Q: The target is reverse rubrerythrin-2: MSLIGLTKGTDLEQKIDEMWKGEAMAAAAYHAFAIVAEEKGLSQLSNELKKIAADEARHGGLYAALNGHTNLNLLETLSAMSNSEISAGEQIKELSKVIATLGFEDAAQAVKAAAEDESKHGKKLKELIEKYL

The starting minibinder is: RKYKPKNGDLYEQWASFRNFQMKEIKFLVSIHKRGLKDGLSREAIVDPFAVLRDPDNYDELFDIFVDIEEATGSVDAAMDVVMKRIKELQAQ

How does it sit?

A: Mainly along its first helix. Binder residues Gly8 and Leu10 hydrogen-bond to His69 in a target loop. Further along, binder Trp14 lies against target Met81 and Ser84, binder Arg18 forms salt bridges with target Glu85 and Glu118, and binder His32 meets target Val98 and Thr101. Every structure and binding effect described here is computed, not measured.

Q: Binder Leu10 rests against target Trp20, Ala64 and His69. Is binding preserved in the L10I mutant?

A: Yes, essentially preserved in the prediction. Ile10 keeps the backbone bond and packing with target His69 but leaves the other two, so those contacts seem dispensable. The parent, meaning the best design so far, changes only upon improvement.

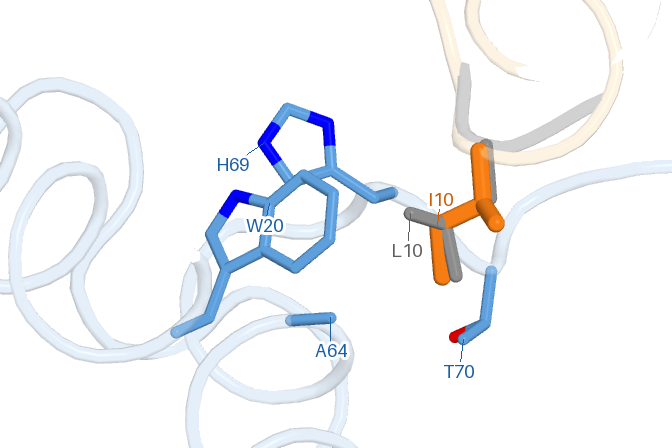
L10I near target Trp20, Ala64 and His69, with the old side chain gray, the new one orange and target residues blue. Throughout, dashed lines are the polar contacts of just the one model drawn; the text follows the consensus of the predictions, so the two can differ.

Q: Binder Asp9, in the loop before the first helix, touches target Leu72. Does D9L improve, impair or maintain binding?

A: Predicted binding improves, and this mutant becomes the parent. Leu9 lies against target His69 and Asn71. Binder Leu10, Tyr11 and Glu12 gain hydrogen bonds to that asparagine, while binder Gln13 loses its bond to the histidine. Replacing the short acidic side chain may let the loops settle together.

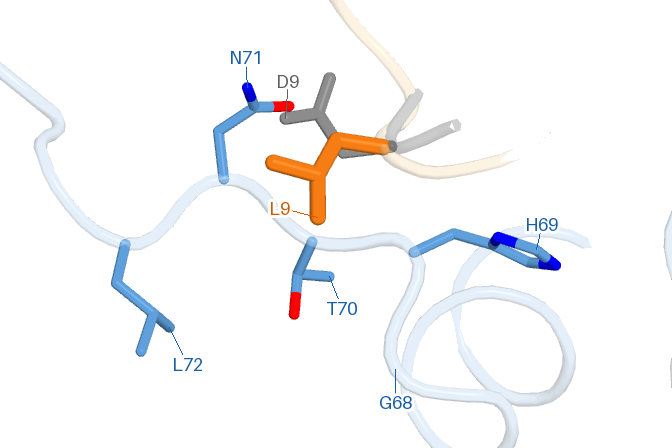
D9L beside target His69, Asn71 and Leu72.

Q: Binder Lys26, in the first helix, only grazes target Gln91. How would binding shift with K26S?

A: It is predicted to weaken. Ser26 makes the same marginal contact, so the interface offers no explanation, though serine's low helix propensity might.

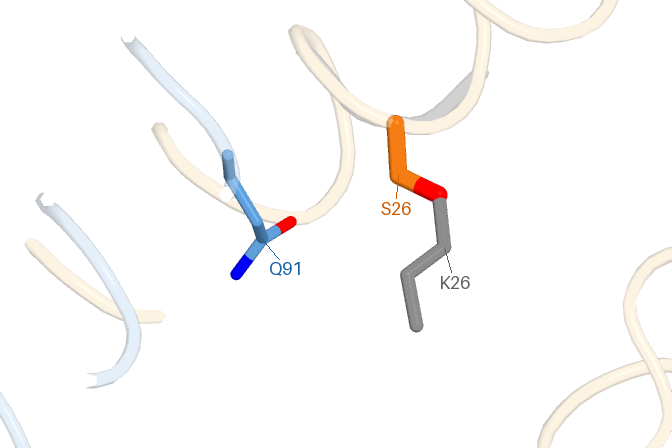
K26S beside target Gln91.

Q: Binder Ala15, in the same helix, has no stable target contact. Does A15S leave binding better or worse than the parent's?

A: Neither; predicted binding looks about equal. Ser15 also stays clear of the target, which probably explains the tolerance.

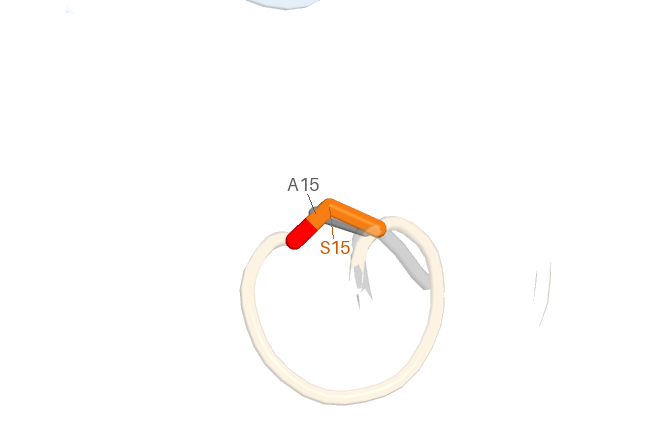
A15S, with no target residue near enough to show.

Q: Binder Leu9 touches target His69 and Asn71. After L9I, does the binder attach better?

A: No, it is predicted to attach far less well, and no reliable bound arrangement emerges. Isoleucine branches next to the backbone, which may disturb this loop's shape.

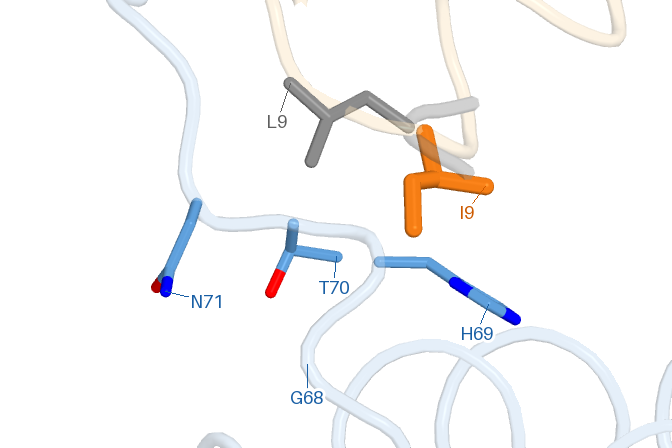
L9I beside target His69 and Asn71.

Q: Binder Met22, midway along the first helix, sits against target Ala88 and Gln91. Does M22Q reduce affinity?

A: Yes, it reduces predicted affinity. Gln22 retains only target Gln91. It may fit this site less well, though the lost contact need not be the cause.

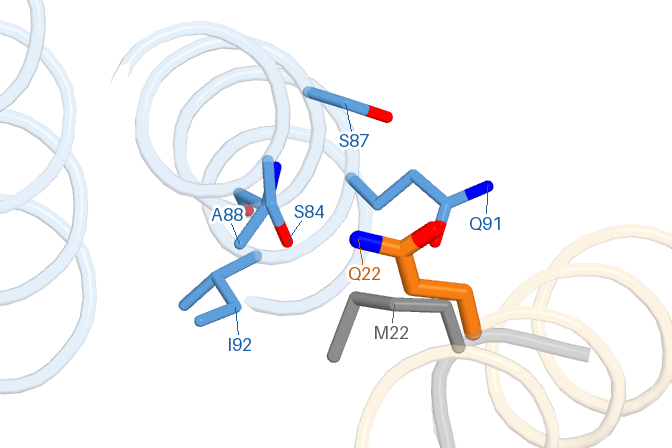
M22Q beside target Ala88, Gln91 and Ile92.

Q: Binder Gln13, early in that helix, now just brushes target Trp20 and His69. Is binding preserved in Q13M?

A: No, predicted binding is greatly reduced. The mutant has no dependable placement on the target, and such faint original contacts don't explain why.

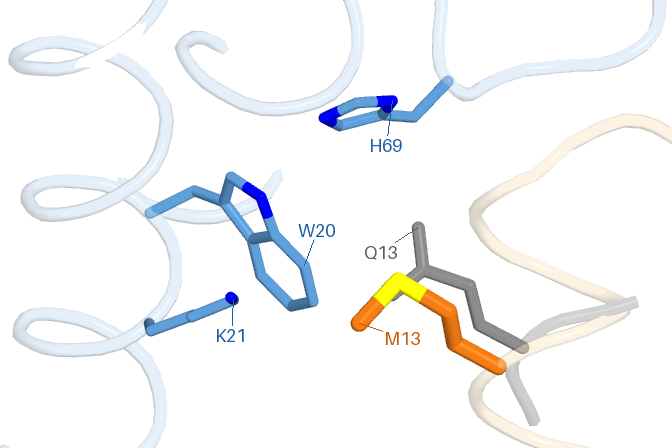
Q13M beside target Trp20, Lys21 and His69.

Q: Binder Pro48, in the second helix, makes no lasting target contact. What is your estimate for P48I?

A: Binding is predicted to improve by a wide margin, making this the new parent. Ile48 stays off the target too, but binder Arg18 regains its bridge to target Glu85, and binder Leu28 and His32 reach target Leu95 and Lys97, respectively. Binder Leu10 and Glu12 lose their bonds to target Asn71, and binder Met22 leaves target Gln91. Proline disrupts helices, so replacing it may steady the fold behind the interface.

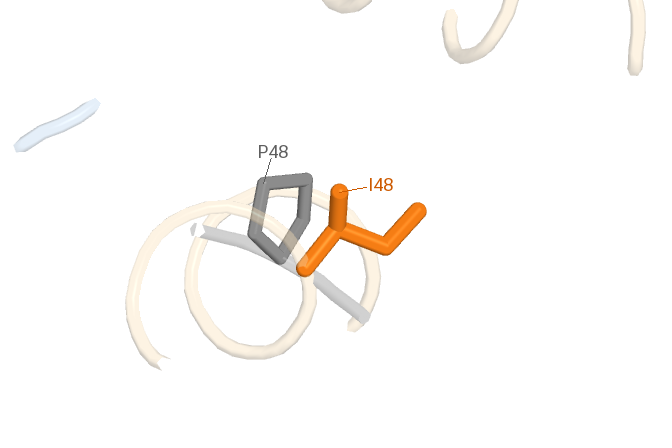
P48I, with no target residue near enough to show.

Q: Binder Leu9 still meets target His69 and Asn71. How would binding shift with L9R?

A: It is not expected to shift. Arg9 keeps both contacts. Binder Leu10 and Glu12 bond to target Asn71 again, while binder Gly8 loses its bond to target His69. This position apparently needs suitable shape more than hydrophobicity.

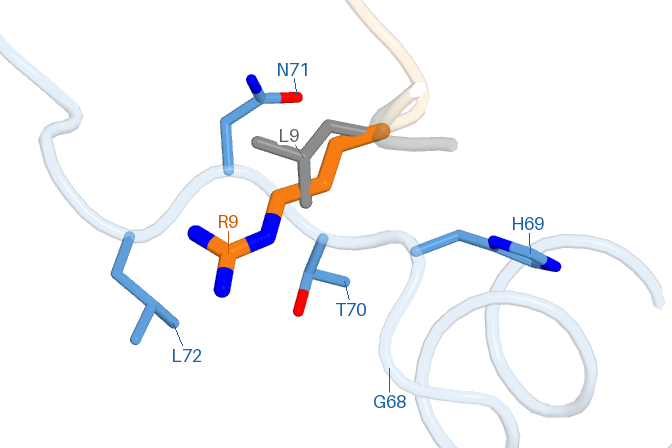
L9R beside target His69, Thr70 and Asn71.

Q: Binder Val29, late in the first helix, contacts target Glu94 and Leu95. Is V29F better or worse than the parent?

A: Neither; modelled binding is about level. Phe29 keeps target Glu94 and trades Leu95 for Gln91, suggesting room for a ring but little benefit.

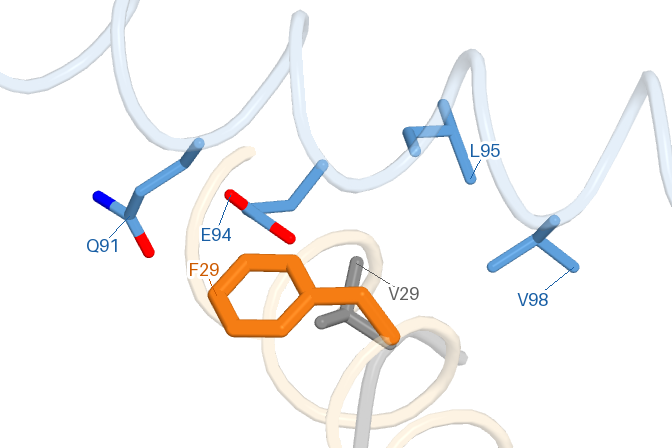
V29F beside target Gln91, Glu94 and Leu95.

Q: Binder Tyr11, near that helix's start, covers target Thr77, Ala80 and Met81, and its backbone bonds to target Asn71. Does Y11Q attach better?

A: No, about as before in the prediction. Gln11 keeps the packing and exchanges the backbone bond for a hydrogen bond to target Thr77. Binder Gln13 regains its bond to target His69, while binder Arg18 loses its bridge to target Glu85. Gains and losses may cancel.

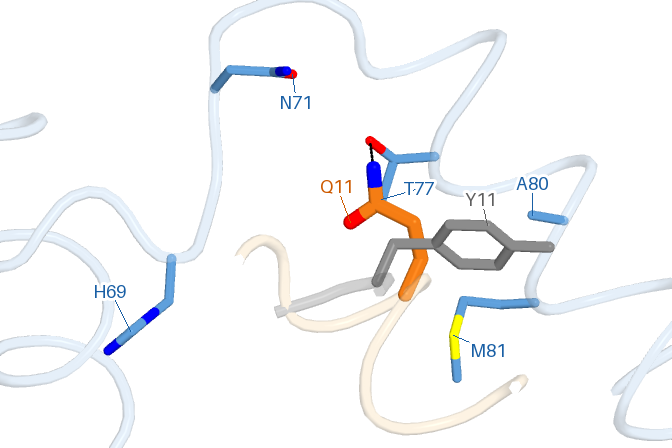
Y11Q beside target Thr77, Ala80 and Met81.

Q: The binder's loop residue Gly8 bonds through its backbone to target His69. Does G8Y reduce affinity?

A: No, computed affinity stays about the same. Tyr8 keeps the bond, presumably because it needs no particular side chain.

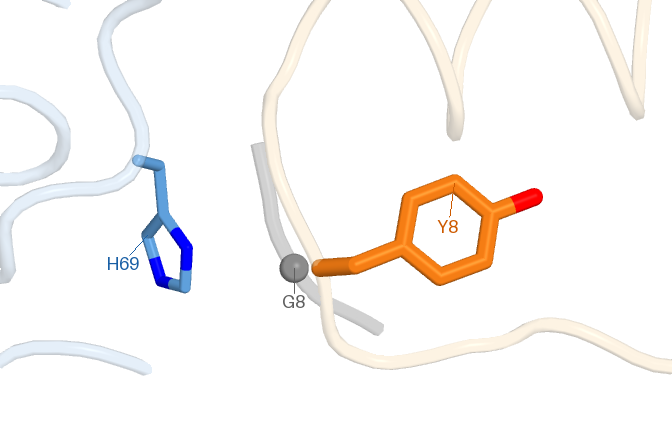
G8Y beside target His69.

Q: Binder Lys33, toward the first helix's end, leans on target Glu94 and forms a salt bridge with it. Is binding preserved in K33M?

A: No, predicted binding falls sharply. Met33 cannot form the bridge and moves to target Val98. Packing rearranges too, with binder Ile25 leaving target Gln91 and binder Leu28 leaving target Leu95. New hydrophobic contacts apparently cannot replace the charge pair.

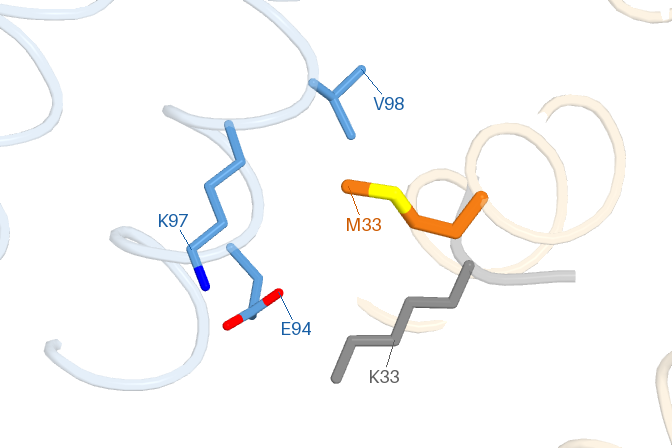
K33M beside target Glu94, Lys97 and Val98.

Q: Would K33R, replacing that same partner of target Glu94, improve, impair or maintain binding?

A: Computed binding improves, and the mutation is carried forward. Arg33 keeps the salt bridge, while binder Leu10 gains target Thr70 and binder Glu12 recovers its bond to target Asn71. Arginine's broad charged group may pair with the target's glutamate in a better geometry.

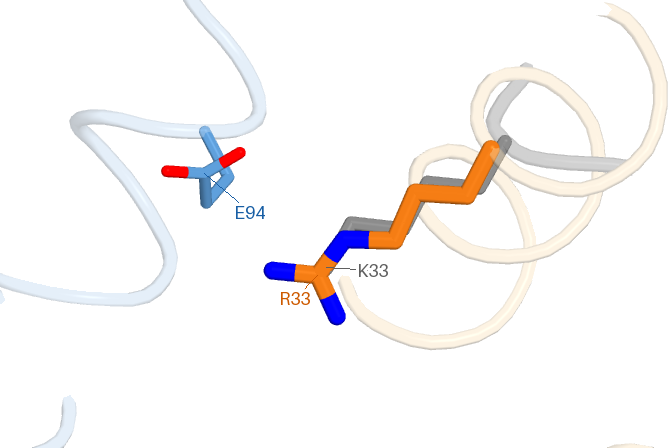
K33R beside target Glu94.

Q: Binder Leu10 now nestles among target Trp20, Ala64, His69 and Thr70. How would L10Q shift binding?

A: It is expected to weaken. Gln10 keeps target Trp20 and His69, including the backbone bond, but binder Gly8, Tyr11 and Glu12 lose their hydrogen bonds to the target loop. A polar amide in this largely nonpolar spot may unsettle its neighbours.

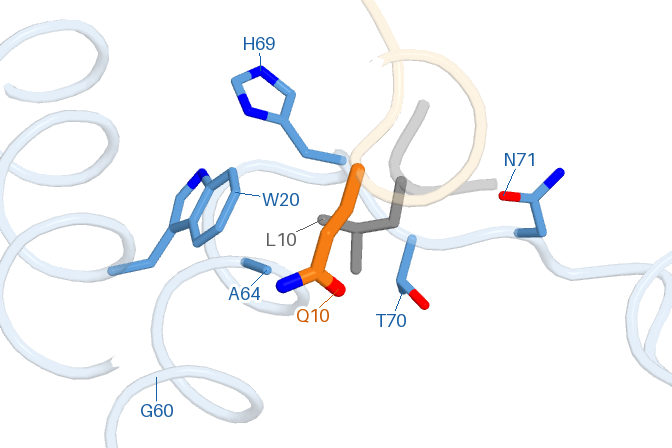
L10Q beside target Trp20, Ala64 and His69.

Q: Binder Met22 currently lies against target Ala88 and Ile92. Does M22H bind better or worse than the parent?

A: Neither; the predictions are about equal. His22 leaves both but touches and hydrogen-bonds to target Gln91. That bond, which glutamine here lacks, may compensate.

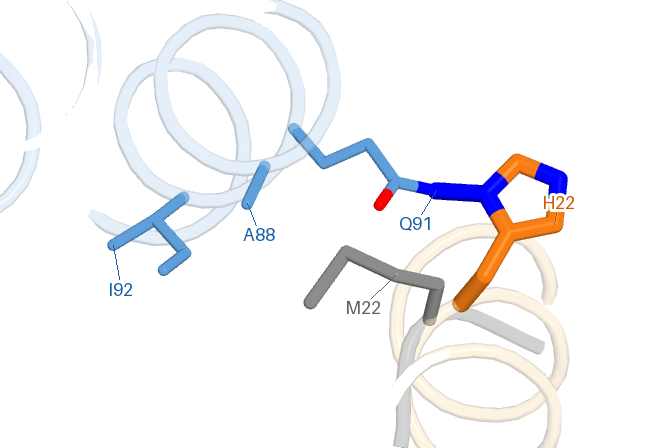
M22H beside target Ala88, Gln91 and Ile92.

Q: Binder Glu12, early in the first helix, hydrogen-bonds to target Asn71. After E12Q, does the binder attach better?

A: No, it is modelled to attach less well. Gln12 has no persistent target contact, and packing is lost between binder Leu10 and target Thr70, and between binder Arg42 and target Thr101. The carboxylate is probably the better acceptor for the asparagine's amide.

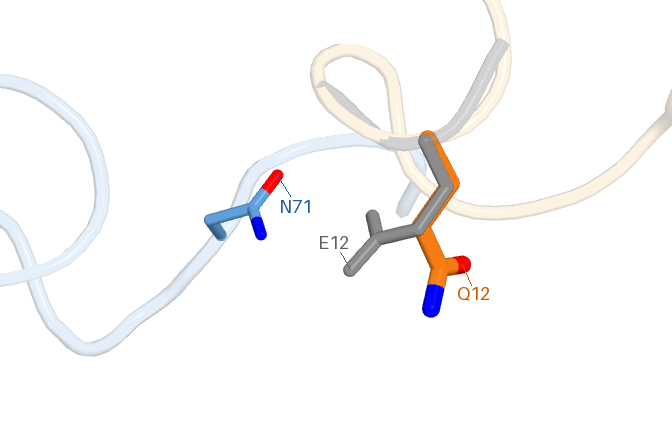
E12Q beside target Asn71.

Q: Binder Tyr11 still covers target Thr77, Ala80 and Met81, with its backbone bonded to target Asn71. Does Y11F reduce affinity?

A: No, predicted affinity is essentially unchanged. Phe11 keeps all those contacts, so the hydroxyl appears unnecessary.

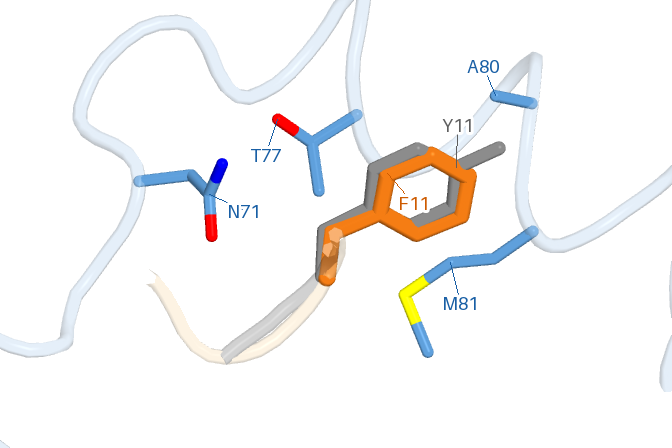
Y11F beside target Asn71, Thr77, Ala80 and Met81.

Q: Which design is best overall?

A: The one carrying D9L, P48I and K33R, with a confidently modelled interface and far better predicted binding than the start: RKYKPKNGLLYEQWASFRNFQMKEIKFLVSIHRRGLKDGLSREAIVDIFAVLRDPDNYDELFDIFVDIEEATGSVDAAMDVVMKRIKELQAQ

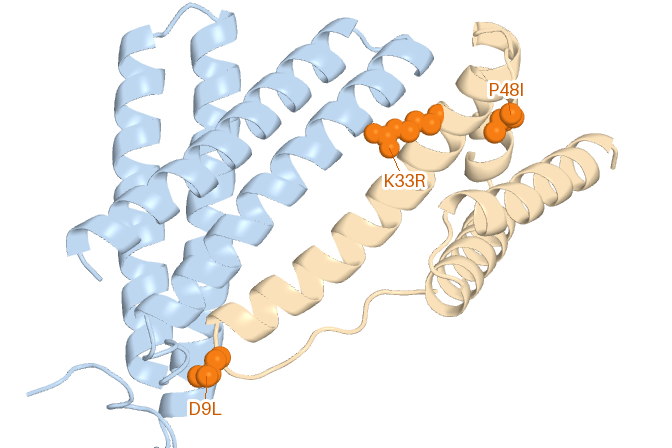
The final complex, with the target pale blue, the binder pale orange and the side chains changed by D9L, P48I and K33R as orange spheres.

Q: What does this target want from a binder?

A: The predictions favor a long helix held at both ends. At one end, binder positions 8 to 12 grip the target loop from His69 to Asn71, largely through backbone hydrogen bonds. That works with leucine or arginine at 9, leucine or isoleucine at 10, and glutamate at 12, while 8 and 11 are more permissive. At the other end, binder position 33 needs a positive charge facing target Glu94, preferably arginine.

Between them, binder Arg18 pairs with target Glu85 and Glu118, and binder Trp14, Met22, Ile25, Leu28, Val29 and His32 line the target helix. Of these, only 22 and 29 are varied, tolerating histidine and phenylalanine, respectively. The binder's second helix adds Arg42, Val46 and Phe49 around target Val98, Thr101 and Leu102, and fares much better with isoleucine than proline at 48.

In the binder, the predictions argue most strongly against isoleucine at 9 and methionine at 13 or 33. They also disfavor aspartate at 9, glutamine at 10, 12 or 22, and serine at 26, so even a residue with little target contact can matter.